User: Here are a target, PTS Gat IIA from Lactobacillus (possibly just one domain), and an 82-residue minibinder.

Target: MKNRILVSEAKNETLNSYQDAIKVTGQQFINEKMILPQYVDACIDREKEYPTGLELKNDMGIAIPHGNQKFVKESGISFLRLSQPVNFGLMSDATKQVSCKFVFNLALFEGEQQLNMLRQLMGLFRDEKFIDFISKSDLNSIQKFLTQKLVF

Starting binder: MSLYDKAIDLLEEYVNNVDDLDEEFYEELERLEDRIERLLDDDDDDDLDEDERQMLQFALFLIRNAMYYFRLGNLRRARRQQ

How does the binder sit?

Reply: All structures and binding outcomes here are predictions from a modelled interface, not measurements. Binder helix 3 supplies most contacts: Phe58, Phe61 and Leu62 cover a hydrophobic target patch including Met91, Leu118 and Met122, while Asn65 and Tyr68 meet target Arg46. Helix 1 lies against target Leu115 and Arg119, and helix 2 reaches the target's Ser92 loop. This design is the first reference, meaning the best so far.

User: What does p.Leu11Gln/p.Asp51Glu/p.Tyr68Trp do?

Reply: Predicted binding is about the same, so the reference stays. On helix 1, Gln11 still rests against target Leu115. On helix 3, the longer Glu51 forms a salt bridge with target Arg126, and Trp68 adds target Tyr50 to its Arg46 contact, without net benefit.

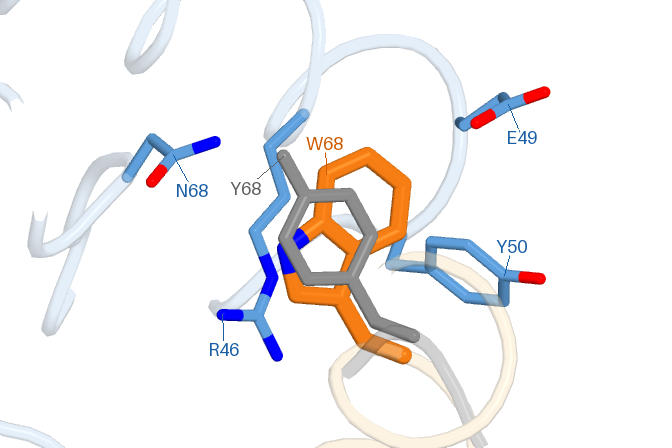
Binder p.Tyr68Trp near target Arg46, Glu49, Tyr50 and Asn68, with the old side chain gray, the new one orange and target residues blue. Each close-up shows one of several predicted models, with close polar atoms joined by dashes; only those that persist from model to model count as bonds in the text.

User: And p.Asp41Leu/p.Glu50Pro/p.Arg71Gly?

Reply: The modelled interface holds level, and the reference stands. Leu41 on helix 2 replaces a like-charge encounter with target Asp93 by packing. On helix 3, Pro50 gives up target Lys57, while position 71 has no lasting contact either way. Relief and loss may cancel.

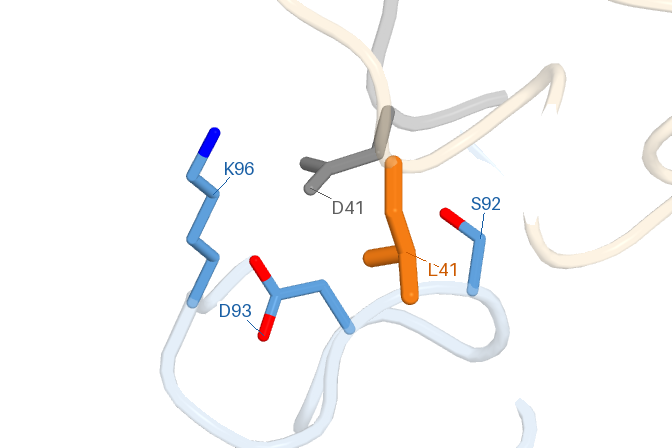
Binder p.Asp41Leu near target Ser92, Asp93 and Lys96.

User: What about p.Arg64His?

Reply: This is a predicted gain, and it becomes the reference. Arg64 on helix 3 hydrogen-bonds to the backbone of target Met91, whereas His64 lies against target Tyr50. Binder Met67 also reaches Tyr50, and binder Tyr68 hydrogen-bonds to the target's Asn68 backbone. A compact ring probably lets this stretch settle closer.

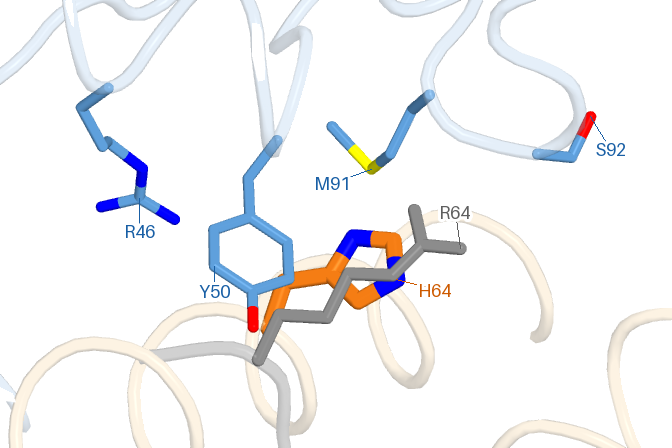
Binder p.Arg64His near target Arg46, Tyr50, Met91 and Ser92.

User: How does p.His64Gln/p.Arg71Lys/p.Arg76Glu fare?

Reply: It is predicted to bind worse and is dropped. On helix 3, Gln64 loses the ring contact with target Tyr50, Lys71 lacks the salt bridge Arg71 now makes with target Glu49, and Glu76 only grazes target Lys70. Binder Asn65 also loses its hydrogen bond to target Arg46. No single change can be blamed.

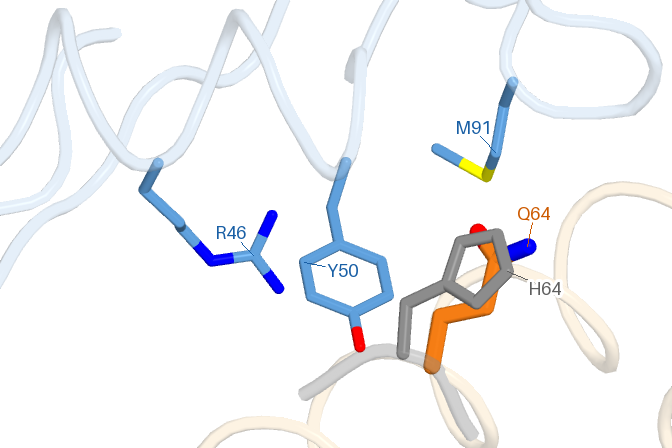
Binder p.His64Gln near target Arg46, Tyr50 and Met91.

User: What happens with p.Phe61Asp?

Reply: The modelled interface deteriorates sharply, so the reference keeps Phe61. Its ring, midway along helix 3, contacts target Thr52, Ile64, His66, Met91, Leu118 and Met122. Asp61 retains Met91 and forms a salt bridge with target Arg46, which in this pose apparently cannot repay the lost packing.

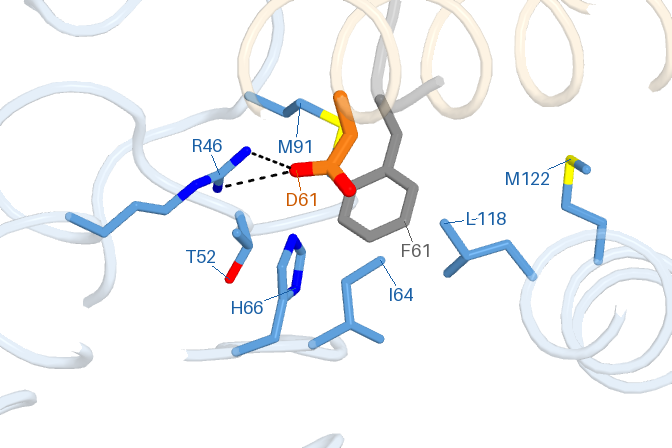
Binder p.Phe61Asp near target Arg46, Thr52, Ile64, His66, Met91, Leu118 and Met122.

User: And p.Glu12Asp/p.Phe61Ile/p.Arg71Pro?

Reply: These changes are expected to hurt and are not kept. Asp12 on helix 1 preserves the salt bridge to target Arg119 but leaves Leu115. Ile61 no longer reaches target Thr52, His66 or Met122. Pro71 forfeits the bridge to target Glu49 and may also distort helix 3.

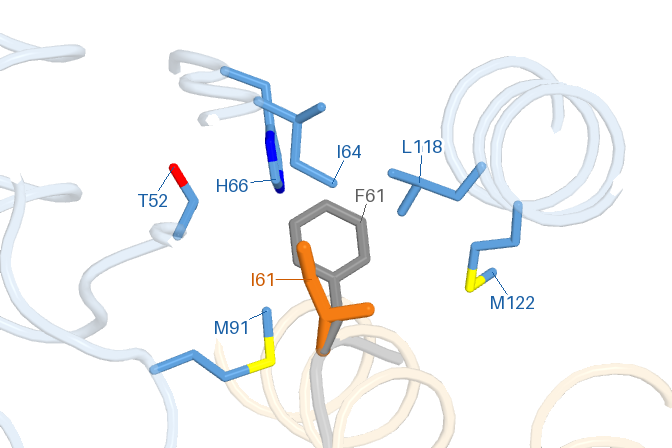
Binder p.Phe61Ile near target Thr52, Ile64, His66, Met91, Leu118 and Met122.

User: What does p.Tyr4Ile/p.Ile8Val/p.Arg79Asp give?

Reply: A predicted loss, leaving the reference in place. On helix 1, Ile4 loses Tyr4's faint contact with target Arg119 and Met122, and the shorter Val8 only brushes Arg119. Asp79 on helix 3 removes a positive charge near target Lys70, but thinner packing may outweigh that.

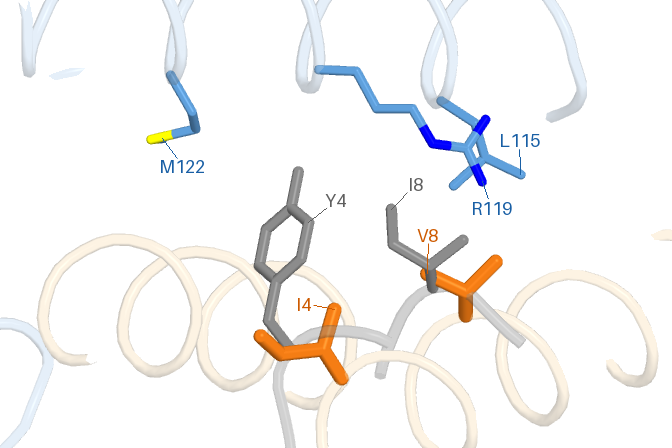
Binder p.Ile8Val and p.Tyr4Ile near target Leu115, Arg119 and Met122.

User: How about p.Leu11Phe/p.Phe58Val/p.Met67Leu?

Reply: The modelled interface improves, making this the reference, and the pose shifts. Phe11 rests on target Gly111, whose lack of a side chain can leave room for a ring, instead of Leu115. On helix 3, Val58 keeps target Met122 and trades Leu54 and Arg126 for Leu118, while Leu67 scarcely reaches target Tyr50. Binder Asp41 gains a hydrogen bond to target Ser92, and binder Glu12 leaves target Arg119. The credit belongs to the combination.

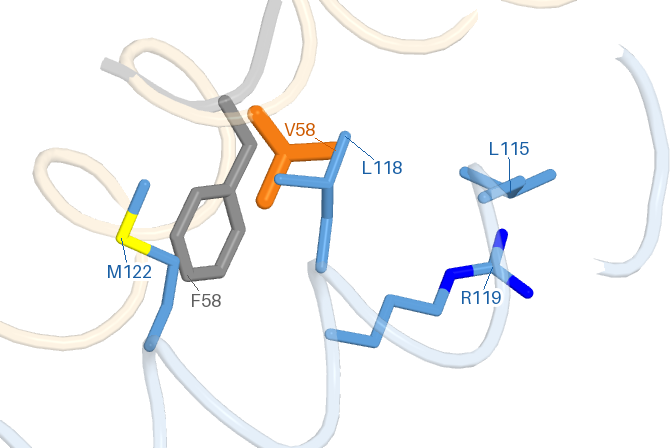
Binder p.Phe58Val near target Leu115, Leu118, Arg119 and Met122, with the old binder laid onto the new pose.

User: What follows from p.Asp41Phe/p.Glu50Tyr/p.Arg71Gln?

Reply: Predicted binding falls steeply, so the reference stays. Phe41 exchanges the hydrogen bond to target Ser92 for packing against Asp93 and Lys96. Binder Tyr50 meets target Lys57 and Arg126, and Gln71 retains a hydrogen bond to target Tyr50. Binder Tyr4 and Gln54 lose hydrogen bonds too, suggesting that the new rings compensate poorly for polar contacts.

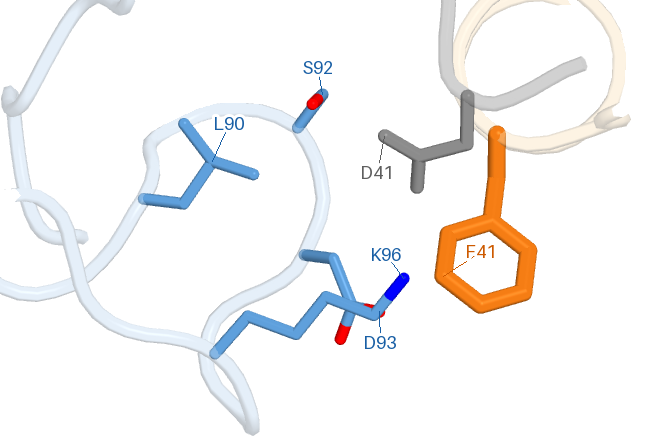
Binder p.Asp41Phe near target Leu90, Ser92, Asp93 and Lys96.

User: And p.Tyr68Trp by itself?

Reply: It is predicted to diminish binding greatly, and Tyr68 stays. Trp68 keeps tyrosine's contacts with target Arg46, Glu49 and Tyr50 and adds Asp45, so the contacts don't explain the loss. The same change appeared in a neutral design earlier, so its effect may depend on pose or accompanying changes.

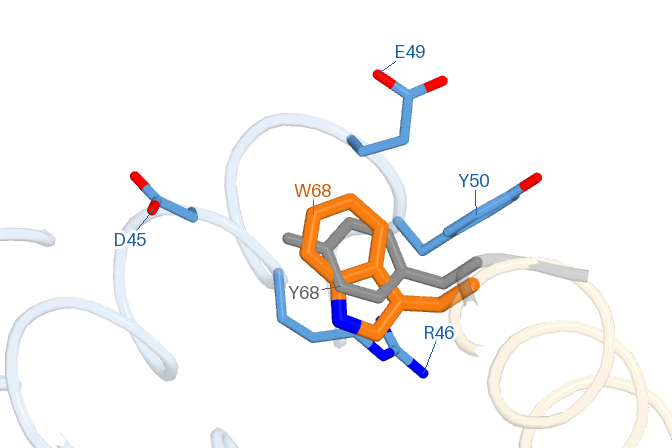
Binder p.Tyr68Trp near target Asp45, Arg46, Glu49 and Tyr50.

User: What about p.Gln54Arg/p.Gln57Arg/p.Leu62Gln?

Reply: This is a large predicted loss, with no reliable placement of the binder, and it is discarded. In the reference's helix 3, Gln54 hydrogen-bonds to target Arg126, Gln57 lies on target Leu54, and Leu62 meets target Gln114 and Leu118. Added positive charge near Arg126 and lost hydrophobic packing are both plausible causes.

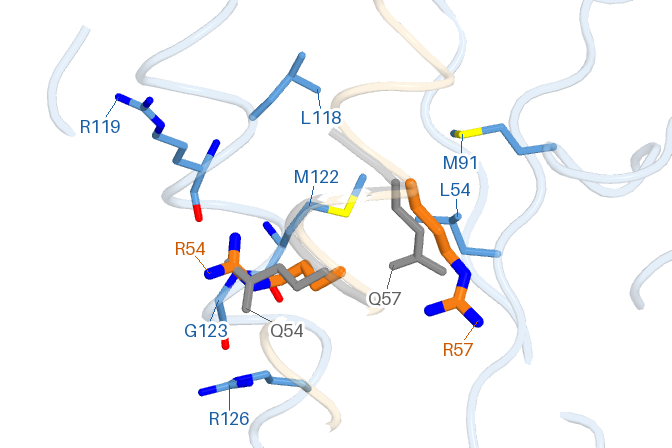
Binder p.Gln54Arg and p.Gln57Arg laid onto the earlier pose, near target Leu54, Met91, Leu118, Arg119, Met122, Gly123 and Arg126.

User: How does p.Glu12Arg/p.Phe61Asp/p.Arg71Lys do?

Reply: The set is predicted to boost binding and becomes the reference. Arg12 forms a salt bridge with target Glu112, where Glu12 had no stable partner. Asp61 sheds some of the ring's packing but keeps target Met91 and Leu118, pairs with Arg46 and hydrogen-bonds to His66. Lys71 keeps the hydrogen bond to target Tyr50 and adds a bridge to Glu49. Asp61 alone was strongly unfavorable earlier, so the shifted pose or the accompanying changes may be what accommodates it.

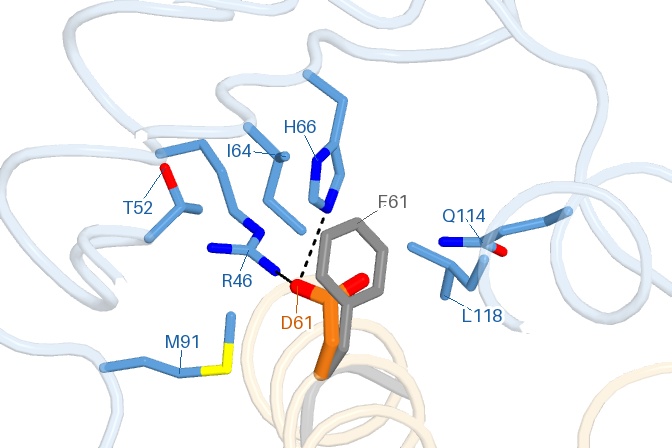
Binder p.Phe61Asp near target Arg46, Thr52, Ile64, His66, Met91, Gln114 and Leu118.

User: And p.Asp41Asn/p.Gln57Leu/p.Arg76Glu?

Reply: Predicted binding hardly moves, and the reference is retained. Asn41 still hydrogen-bonds to target Ser92, without a like charge beside Asp93. Leu57 covers target Leu54 and Met122 as glutamine does. Glu76 turns repulsion from target Lys70 into a salt bridge, yet the tidier charges bring no net gain.

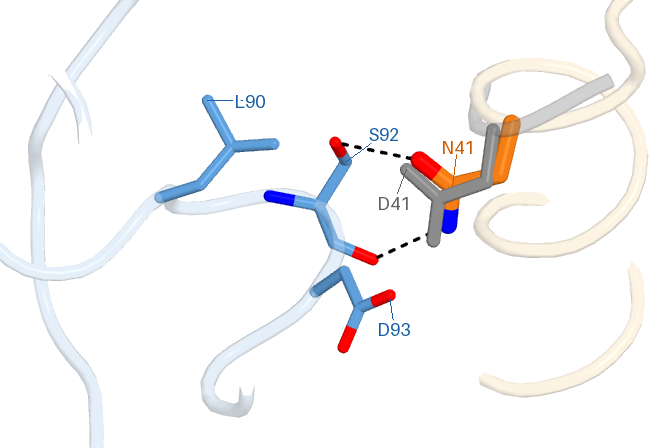
Binder p.Asp41Asn near target Leu90, Ser92 and Asp93.

User: What does p.Glu33Trp/p.Asp41Ser/p.Lys71Leu do?

Reply: It is expected to hurt badly, yields no dependable pose, and is set aside. In the reference, Glu33 on helix 2 just skims target Tyr50, Asp41 hydrogen-bonds to target Ser92, and Lys71 engages target Glu49 and Tyr50. Leucine cannot make lysine's polar contacts, though tryptophan's bulk or serine's shorter reach could also matter.

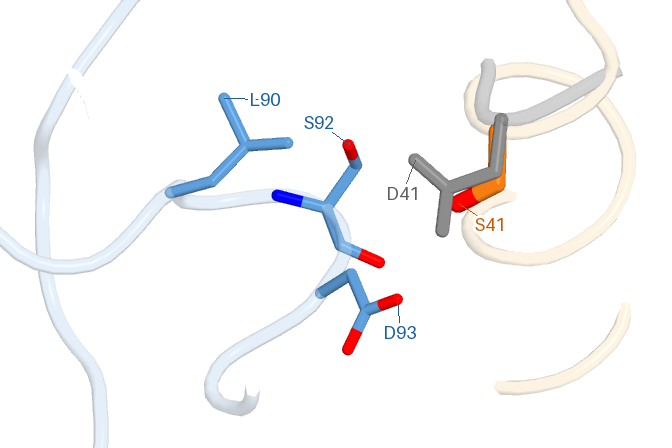
Binder p.Asp41Ser laid onto the earlier pose, near target Leu90, Ser92 and Asp93.

User: How about p.Asp51Glu/p.Gln57Leu/p.Tyr69Gln?

Reply: The prediction is essentially unchanged, as is the reference. Along helix 3, Glu51 touches target Arg126 without Asp51's salt bridge, Leu57 again covers target Leu54 and Met122, and Gln69 loosens the contact with target Asn68. Binder Asp41 also leaves target Ser92, so these contacts seem to have some slack.

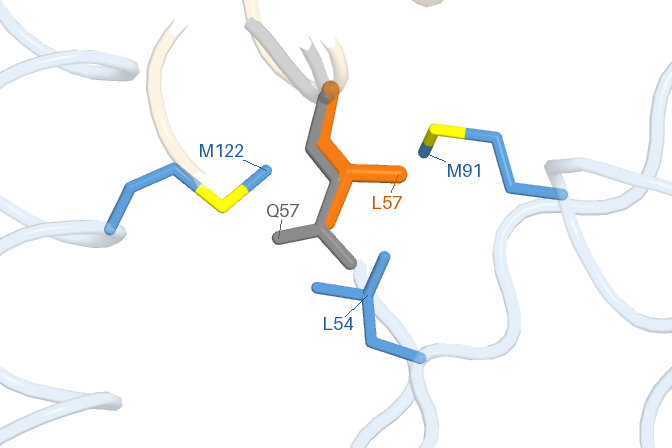
Binder p.Gln57Leu near target Leu54, Met91 and Met122.

User: What happens with p.Ile8Leu/p.Val58Phe/p.Asn65Phe?

Reply: The modelled interface deteriorates severely, with no trustworthy pose, so none is kept. In the reference, Ile8 contacts target Leu115, Val58 sits against target Leu118, Arg119 and Met122, and Asn65 hydrogen-bonds to target Arg46 and His66. Phe58 fitted the starting pose, but either ring might crowd this one.

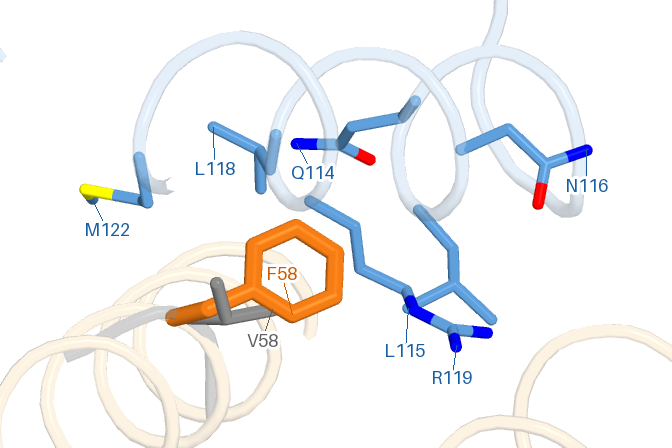
Binder p.Val58Phe laid onto the earlier pose, near target Gln114, Leu115, Asn116, Leu118, Arg119 and Met122.

User: And p.Asn65Phe alone?

Reply: It is predicted to bind far worse, again without a credible pose, and Asn65 stays. Phenylalanine cannot replace the amide's hydrogen bonds to target Arg46 and His66, and is probably too bulky. This change could suffice to explain the previous loss, leaving the effects of Leu8 and Phe58 unresolved.

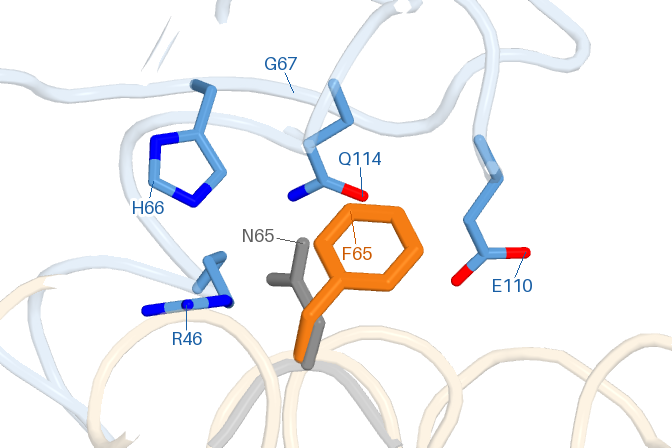
Binder p.Asn65Phe laid onto the earlier pose, near target Arg46, His66, Gly67, Glu110 and Gln114.

User: What about p.Ile8Phe/p.Phe11His/p.Val15Asn?

Reply: That is a predicted loss, so the reference holds. On helix 1, Phe8 keeps target Leu115, but the more polar His11 and Asn15 only graze target Gly111, which Phe11 and Val15 sit against. Binder Tyr14 also loses target Glu110, suggesting that the helix loosens.

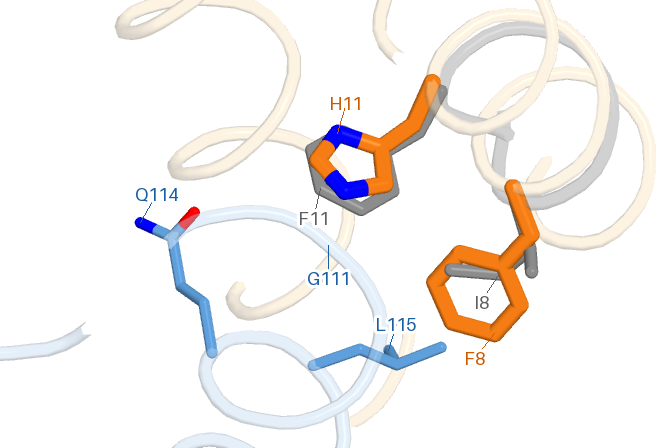
Binder p.Phe11His and p.Ile8Phe near target Gly111, Gln114 and Leu115.

User: Which design is best overall?

Reply: The one carrying p.Leu11Phe/p.Glu12Arg/p.Phe58Val/p.Phe61Asp/p.Arg64His/p.Met67Leu/p.Arg71Lys. It is predicted to bind far better than the start, with a confidently modelled interface.

Final binder: MSLYDKAIDLFREYVNNVDDLDEEFYEELERLEDRIERLLDDDDDDDLDEDERQMLQVALDLIHNALYYFKLGNLRRARRQQ

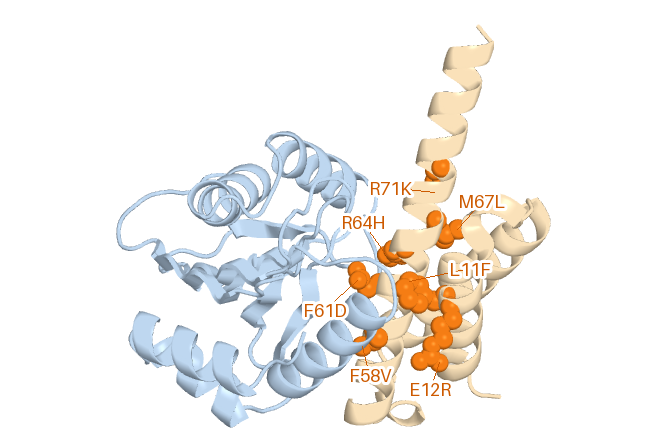
The final complex, with the target pale blue, the binder pale orange and side chains that differ from the start as orange spheres.

User: What does this target want from a binder?

Reply: The predictions favor hydrophobic packing beside well-matched polar groups, carried mainly by helix 3. Binder Val58 and Leu62 cover the area around target Leu118, while Ile8, Phe11 and Val15 cover target Leu115 and Gly111.

The clearest single-change evidence favors a compact ring, histidine, at binder position 64 against target Tyr50, a small hydrogen-bonding side chain at 65 facing target Arg46 and His66, and tyrosine at 68. Position 61 depends on context: phenylalanine suits the earlier pose, while aspartate works in the later one alongside Arg12 and Lys71, which pair with target Glu112 and Glu49. Binder position 57 accepts glutamine or leucine, and 41 accepts aspartate or asparagine beside target Ser92.

The predictions disfavor phenylalanine at binder position 65 and, in the later pose, tryptophan at 68. Combined changes also argue, less firmly, against arginines near target Arg126 and polar replacements at binder positions 11, 15 and 62 in that pose. An added contact or salt bridge does not by itself guarantee a predicted gain.